Side-chain replacements in a minibinder against odorant binding protein 53

The target was odorant binding protein 53 from Pentatominae, a stink bug subfamily, though the sequence used may cover only one domain. Its site was mostly helical, mixing acidic and basic side chains with aromatic and aliphatic ones. Every structure and change in binding described here was predicted by computer, not observed experimentally.

Target sequence: MQDYRVFVLLYVVFALFLNESYGAEDQVECNDPNSFRVLERCCNNIPDEELLTEEDKAAGLMCDQTVFGNRTAPLTNEERLELYECMDECFYKATQLLTADMKLNETALIAEYDTPLENFPQWKEPMAKAVKTCIEKNVVLDVKPEAKCKSGAYQFSNCFGVNLYLNCPPENRKMDDECTKAREILEKC

The 67-residue, three-helix starting binder: MFLLYLALAIVIALLPEPDPEKWDPKDVEFLRKFAKKMYDEDLDISNPEKARKAFEEFFEKYMKKYV

Backbone model:
């Protein structure tokens, strides 16, 4: 009985990631959920509790209610992308990562981790480099003209996740074959 | 929202595996910490059967809407 729900979930999620990958084919591995899972497995001691501050939690819960509300129906691929783009846009706005005209605030993004990472100095440079790389890529250009929420916040979050993995401090990297191959794949993003 | 996408990716990867004893302990611990930090949920991972039930309920309550 639970296997039916698991099988339905597996097929739906697989279809979802394939469709997002079509829209970002040069970032297929970057948007693959297994790629983000590798970050946690292959990069030790990521300060994930410090990355999710109380302010971030409050903003996330508010934006979840605002953007997703009490939805109970399955989403189409287009609805899902729109909701993810608007979710992250709401979150970035609420945590002051957007300018008044709803563009990515580069100064705020660069400074985002200064306070949360005060006790994890080995992570400040890797995080700052990931932010800088994703600013330089100008990921807002990946947003379609017809998108409802156009700030690029969702695209920035995806880019940041990939680059955080690539920037894992050498002392925190697992060097087994799985992790080495995953890094080789993600470098091509 | 990077951590939210990571939590979604992990739970989707774990639940298809029928034997919870084969789950990567780092994935289990990440989900437990995320559920506690984000939603104040104390997921009961004290044995494999309880852990599977807890993650299935966590998915239904918090993650399914993103799919």
């Amino acid at each position: 009985m639970q296997d039916y729900r698991v099988f339905v979930l597996l097929y739906v999620v697989f279809a979802l990631f394939l469709n997002e990958s079509y829209g970002a084919e040069d970032q297929v591995e970057c948007n693959d959920p297994n790629s983000f899972r590798v970050l946690e497995r292959c990069c030790n001691n990521i300060p994930d509790e410090e990355l999710l501050t109380e302010e971030d939690k409050a903003a996330g819960l508010m934006c979840d209610q605002t953007v997703f509300g009490n939805r109970t129906a399955p989403l189409t691929n287009e609805e899902r992308l729109e909701l993810y783009e608007c979710m992250d846009e709401c979150f970035y706005k609420a945590t002051q990562l957007l300018t008044a005209d709803m563009k990515l605030n580069e100064t705020a993004l660069i400074a985002e981790y200064d306070t949360p990472l005060e006790n994890f100095p080995q992570w400040k440079e890797p995080m700052a480099k990931a932010v800088k790389t994703c600013i330089e890529k100008n990921v807002v250009l990946d947003v379609k003209p017809e998108a409802k929420c156009k700030s690029g916040a969702y695209q920035f979050s995806n880019c940041f996740g990939v680059n955080l993995y690539l920037n894992c401090p050498p002392e925190n990297r697992k060097m087994d074959d799985e992790c080495t191959k995953a890094r080789e794949i993600l470098e091509k993003c | 929202m990077f951590l939210l996408y990571l939590a979604l990716a992990i739970v989707i990867a774990l639940l298809p595996e029928p034997d919870p004893e084969k789950w990567d302990p780092k994935d289990v611990e990440f989900l437990r910490k995320f559920a506690k930090k984000m939603y104040d949920e104390d997921l009961d991972i004290s044995n494999p059967e309880k852990a599977r039930k807890a993650f299935e309920e966590f998915f239904e309550k918090y993650m399914k809407k993103y799919v």

Each round altered the parent sequence, meaning the best design up to that point, and was compared with it. Replacements were always in the binder and came in groups, so no outcome can be pinned on just one.

Round 1 put tryptophan in place of Met1 and lysine in place of Leu3. Predicted binding was far weaker. Met1 had rested against the target's Met87, Asp88 and Phe91, and Leu3, in the first helix, against its Asp48 and Leu51. The variant could not be placed reliably, but a bulky ring and a new charge may have fitted these partly greasy surfaces poorly.

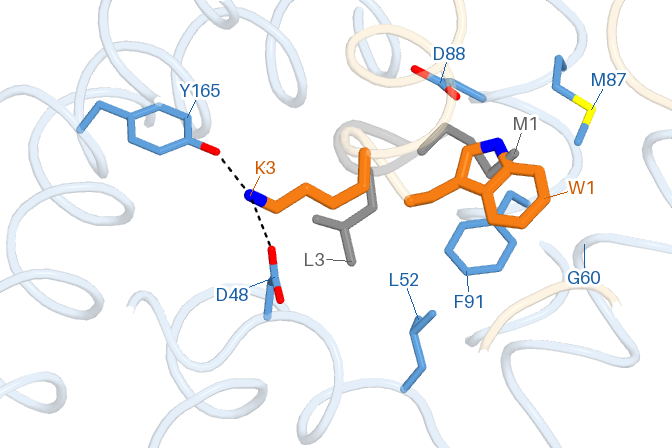
Tryptophan in place of Met1 and lysine in place of Leu3 near target Asp48, Met87 and Phe91, with old side chains gray, new ones orange and target residues blue. In every panel, a dashed line is a polar contact in that particular model; the text goes by what most predictions agree on, which may be fewer bonds.

Round 2 tried leucine in place of Tyr5, glycine in place of Met38 and leucine in place of Arg52. It underperformed badly in silico, with no trustworthy binding geometry. Leucine could not reproduce Tyr5's hydrogen bond to the target's Asp88. Glycine removed a second-helix side chain that had covered the target's Leu52, Lys57, Gly60 and Leu61. The binder's Arg52 had made no lasting contact.

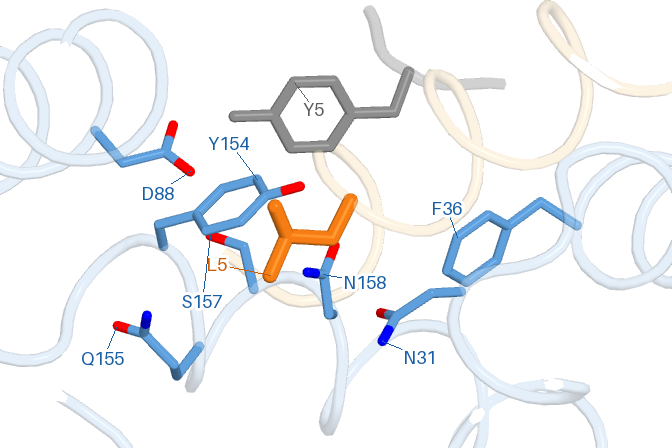
Leucine in place of Tyr5, overlaid on the parent's pose near target Asp88 and Tyr154.

In round 3, tyrosine in place of Asp27 and leucine in place of Glu60 were predicted to be damaging. Asp27, in the second helix, had sat near the like charge of the target's Glu40, and tyrosine hydrogen-bonded to that residue instead. However, the binder shifted, separating its Ile10 from target Arg37 and its Lys26 from Glu40, which may have outweighed the local gain. Position 60 made no steady contact either way.

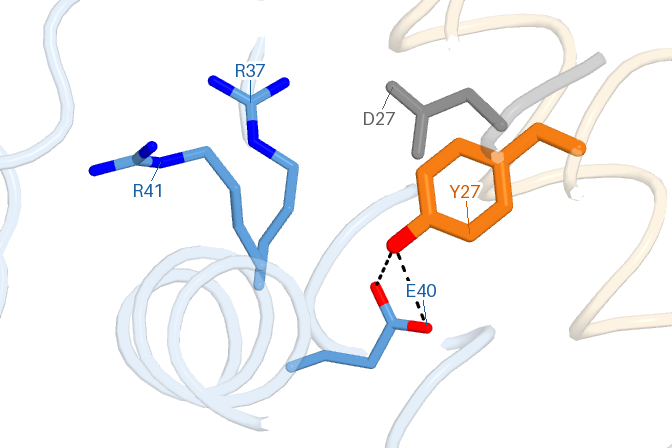
Tyrosine in place of Asp27, with target Arg37, Glu40 and Arg41.

Round 4 combined phenylalanine in place of Leu3, arginine in place of Phe30 and arginine in place of Phe59. Predicted binding was weaker. Arg30 formed salt bridges with the target's Glu40 and Asp48, but Phe3 kept none of leucine's contacts and Arg59 found no partner. The pose moved, and the binder's Phe2 and Leu6 left target Gly161 and Phe36 respectively, suggesting a poorer seat for the first helix.

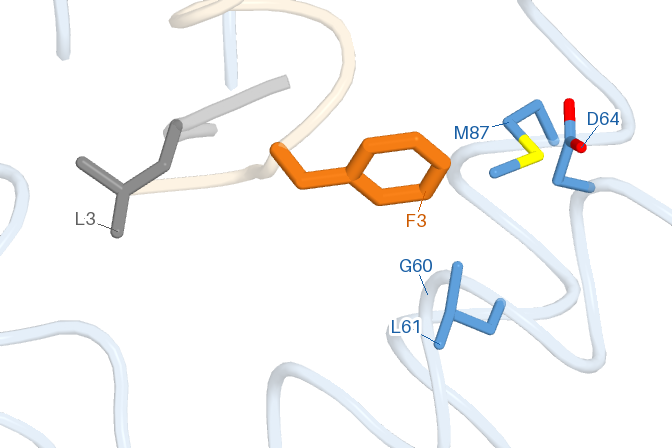
Phenylalanine in place of Leu3, with the old binder overlaid on the new pose near target Leu61, Asp64 and Met87.

Round 5 brought aspartate in place of Ile10, tryptophan in place of Lys37 and histidine in place of Val67. The set was predicted to be severely damaging and gave no dependable complex. Ile10 had leaned on the target's Arg37 and Lys37 on its Leu52, while the terminal Val67 had bonded through its backbone to target Arg80. Aspartate's reluctance to form helices may have contributed.

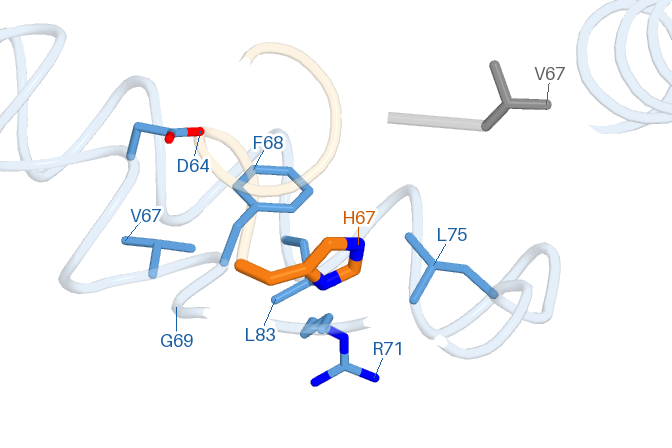
Histidine in place of Val67, overlaid on the parent's pose near target Phe68, Arg71 and Leu75.

With glycine in place of Pro16, proline in place of Phe30 and serine in place of Lys37, round 6 had much weaker predicted binding. Its position on the target was uncertain. Pro16 had made no steady contact, whereas Phe30 and Lys37 had touched target Asp48 and Leu52 respectively. Proline lacks the amide hydrogen needed within a helix, so it plausibly disrupted the second one.

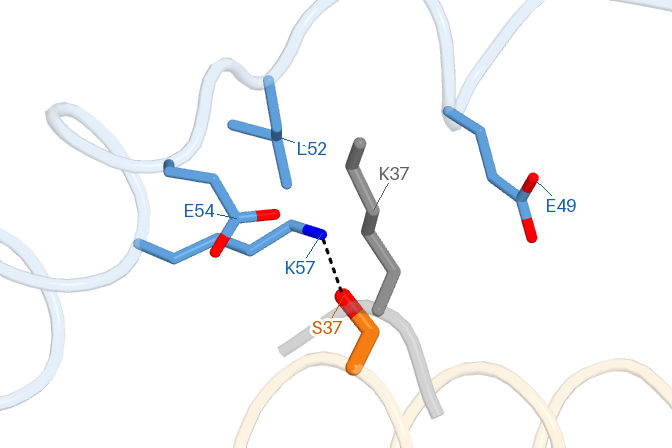
Serine in place of Lys37, with target Glu49, Leu52 and Lys57.

Round 7 used phenylalanine in place of Leu6, lysine in place of Leu15 and methionine in place of Lys37, and underperformed in silico. Leu6 had nestled among the target's Phe36, Arg37 and Glu40, but the larger ring made no stable contact. Lys15 brought positive charge close to target Arg37 and Arg41. Met37 kept Leu52 and added Glu49 on the target, yet the binder shifted and its Phe2 lost Phe36 and Gly161.

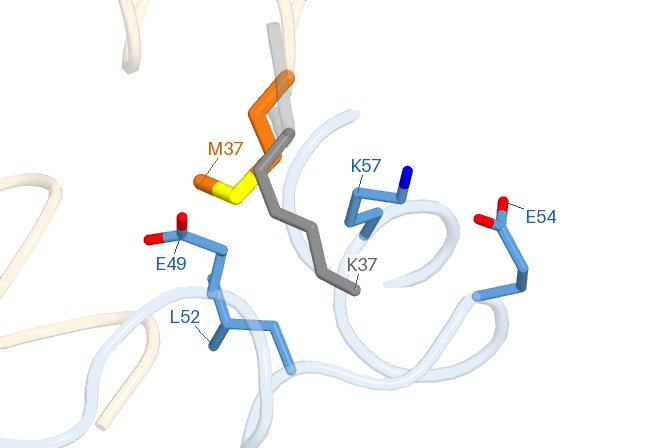
Methionine in place of Lys37, with target Glu49 and Leu52.

Round 8 paired leucine in place of Phe2 with glutamate in place of Lys37, and predicted binding weakened. Leu2 retained the target's Phe36 and Gly161 and added Phe160, while Glu37 traded target Leu52 for Leu51. The binder's Leu6, Lys26 and Lys65 lost some packing. These contacts gave no clear explanation, though glutamate may have been unwelcome near the target's acidic Glu49 and Glu50.

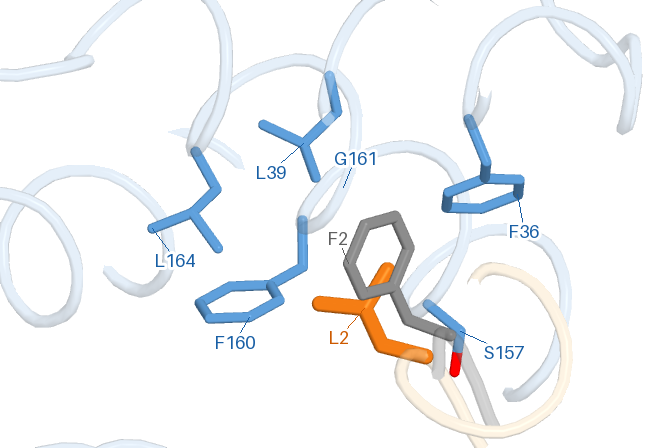
Leucine in place of Phe2, with target Phe36, Phe160 and Gly161.

Round 9 introduced tyrosine in place of Ile10, tyrosine in place of Met38 and isoleucine in place of Tyr66. This was predicted to be highly damaging, and no convincing pose emerged. Tyr66, ending the third helix, had lain against the target's Phe68 and Tyr84 and hydrogen-bonded to its Asp64. Isoleucine offered neither ring nor hydroxyl, and the new tyrosines may have crowded target Arg37 and Leu61.

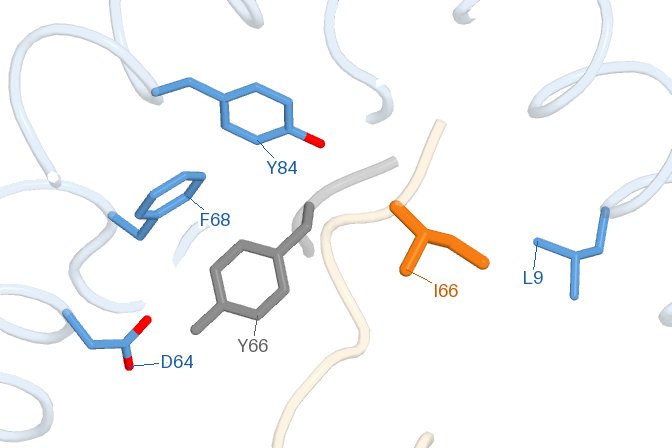
Isoleucine in place of Tyr66, overlaid on the parent's pose near target Asp64, Phe68 and Tyr84.

Round 10 placed arginine in place of Tyr5 and glutamate in place of Asp27. Predicted binding was stronger. Arginine turned the hydrogen bond with target Asp88 into a salt bridge, bonded to Asn158 and lay against Tyr84 and Tyr154. Its long, flat-tipped cation seemed well suited to an acid flanked by rings. The longer Glu27 formed a salt bridge with target Arg37, although the binder's Lys33 lost its bridge to Asp48. This became the parent sequence.

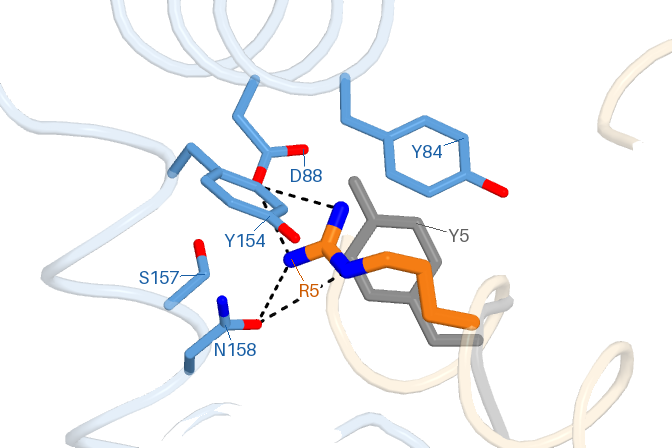
Arginine in place of Tyr5, with target Tyr84, Asp88, Tyr154 and Asn158.

In round 11, glycine in place of Pro16 and glutamine in place of Lys26 outperformed the parent sequence in silico. Lys26 had bonded to the target's Asn44 and Glu40 backbone. Glutamine, both a donor and an acceptor, kept the backbone bond and reached the Glu40 side chain, the Cys43 backbone and Lys174. Gly16 only grazed target Val12, and the binder's Phe2 gained a backbone bond to Ser157. Both replacements were kept, suggesting that Gly16 had not been the main problem in round 6.

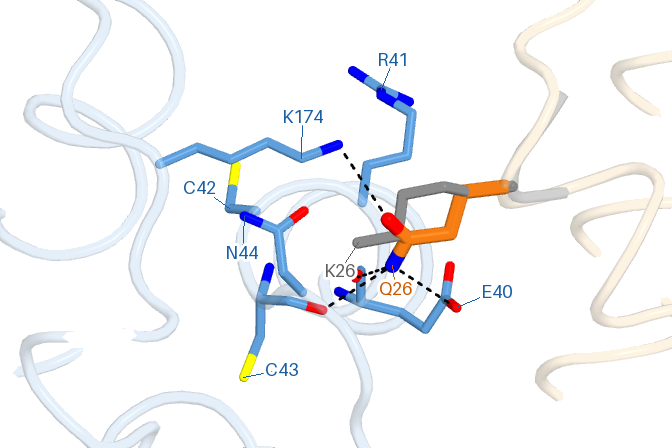
Glutamine in place of Lys26, with target Glu40, Cys43, Asn44 and Lys174.

Round 12 tested aspartate in place of Glu27, lysine in place of Phe30 and arginine in place of Lys65. The combination was predicted to be advantageous. Lys30 preserved phenylalanine's packing with the target's Glu40 and Asp48, added salt bridges to them and Glu49, and bonded to the Ile46 backbone. A flexible cation was a natural match for this acidic cluster. Arg65 kept the bridge to target Asp64 and reached the Gly69 backbone. Asp27 still paired with target Arg37 but lost Arg41 and again sat near Glu40. All three were carried forward.

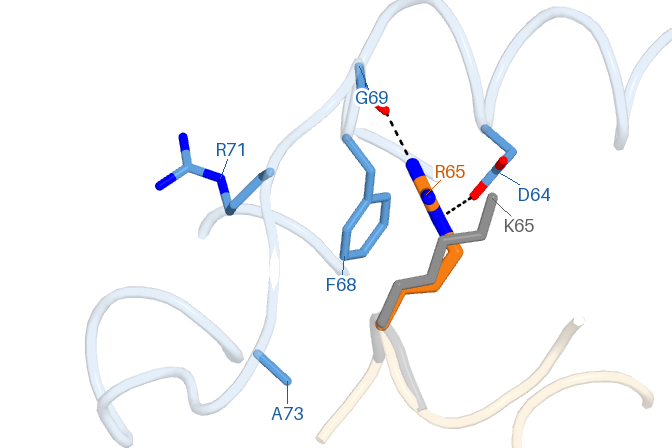
Arginine in place of Lys65, with target Asp64 and Gly69.

Round 13, with tryptophan in place of Arg5 and lysine in place of Glu60, was predicted to be tolerated, with binding about unchanged. Tryptophan gave up the salt bridge to target Asp88 and the bond to Asn158, but hydrogen-bonded to Asp88 and added Met87 to its packing partners. Extra nonpolar contact perhaps offset the lost charge. Lys60 had no steady partner, and the parent sequence was retained.

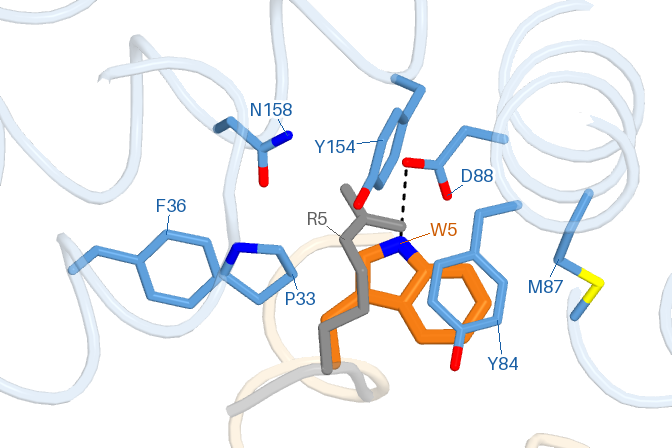
Tryptophan in place of Arg5, with target Tyr84, Met87, Asp88 and Tyr154.

Round 14 put tryptophan in place of Met1 and alanine in place of Leu4. Predicted binding became much weaker. Met1 had touched the target's Phe91 and bonded through its backbone to Asp88 and Ser157. Tryptophan instead lay against target Phe68, Tyr84, Met87 and Asp88, and those bonds vanished, as did Phe2's bond to Ser157. Leu4 had merely brushed Met87, so displacement of the binder's N-terminus seemed the likelier cause.

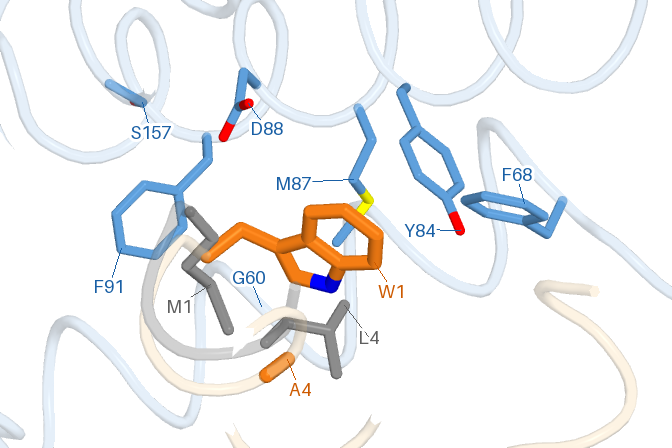
Tryptophan in place of Met1 and alanine in place of Leu4, with target Tyr84, Asp88, Phe91 and Ser157.

Glutamate in place of Lys33 and phenylalanine in place of Tyr66 made up round 15, which underperformed in silico. Glu33 swapped a salt bridge with the target's Glu49 for a like-charge encounter, and the binder's Lys37 lost its bridge to Glu50. Phe66 kept the ring contacts but, lacking a hydroxyl, lost the hydrogen bond to target Asp64. Either replacement could have been responsible.

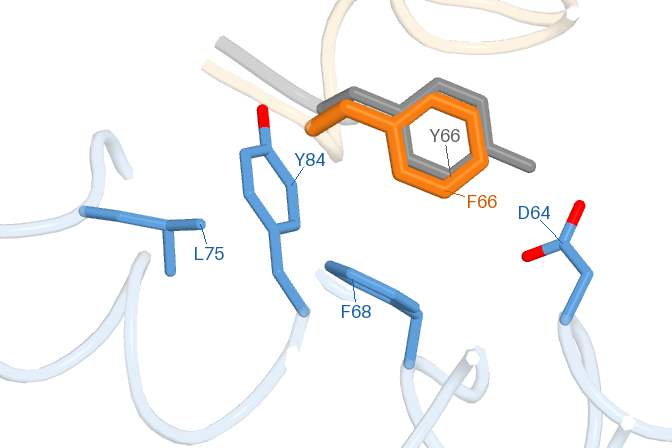
Phenylalanine in place of Tyr66, with target Asp64, Phe68 and Tyr84.

Round 16 combined alanine in place of Met1, glutamate in place of Leu6 and arginine in place of Lys30. It was predicted to be very damaging. Ala1 lost target Phe91 and the backbone bonds. Glu6 bonded to target Tyr165 but left Phe36 and Arg37 and sat near the acidic Glu40 and Asp48, probably a costly trade. Arg30 kept lysine's salt bridges but not its bond to the Ile46 backbone.

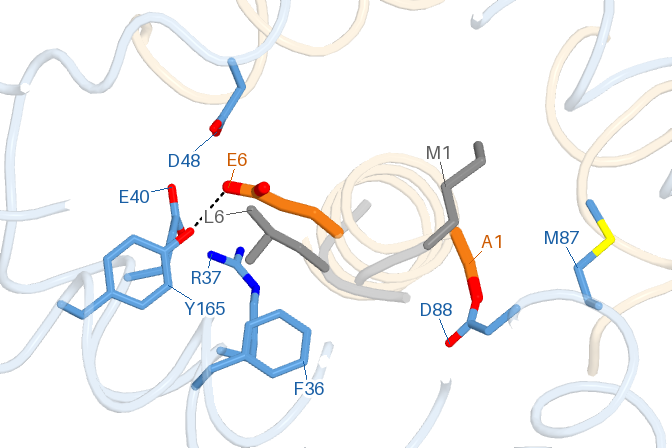
Glutamate in place of Leu6 and alanine in place of Met1, with target Phe36, Glu40, Asp48 and Asp88.

The best design was therefore the one from round 12, with a confidently modelled interface and far stronger predicted binding than the start. It carried Arg5, Gly16, Gln26, Lys30 and Arg65, with position 27 back at aspartate.

Final sequence: MFLLRLALAIVIALLGEPDPEKWDPQDVEKLRKFAKKMYDEDLDISNPEKARKAFEEFFEKYMKRYV

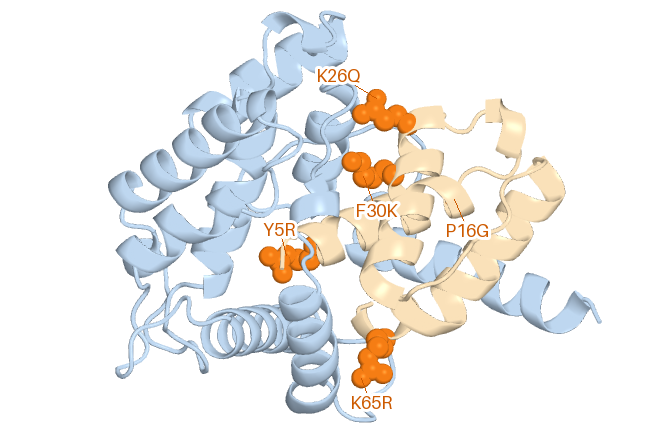
The final complex, with the target pale blue, the binder pale orange and side chains that differ from the start as orange spheres.

Overall, the predictions favored a nonpolar start to the binder, with Met1 by target Phe91, Phe2 and Leu6 by Phe36, and Leu3 by Leu52. Position 5 suited a large hydrogen-bond donor facing Asp88, either arginine or tryptophan. Along the second helix, they favored a neutral amide at 26, an acid at 27 facing target Arg37, lysines at 30, 33 and 37 along the target's acidic patch, and Met38 over Leu61. At the far end, Arg65 and Tyr66 both engaged target Asp64. With the caveat that replacements were never tested singly, the predictions argued against tryptophan or alanine at position 1, phenylalanine at 3 or 6, acids at 6, 33 or 37, proline within the second helix, and removing the hydroxyl of Tyr66.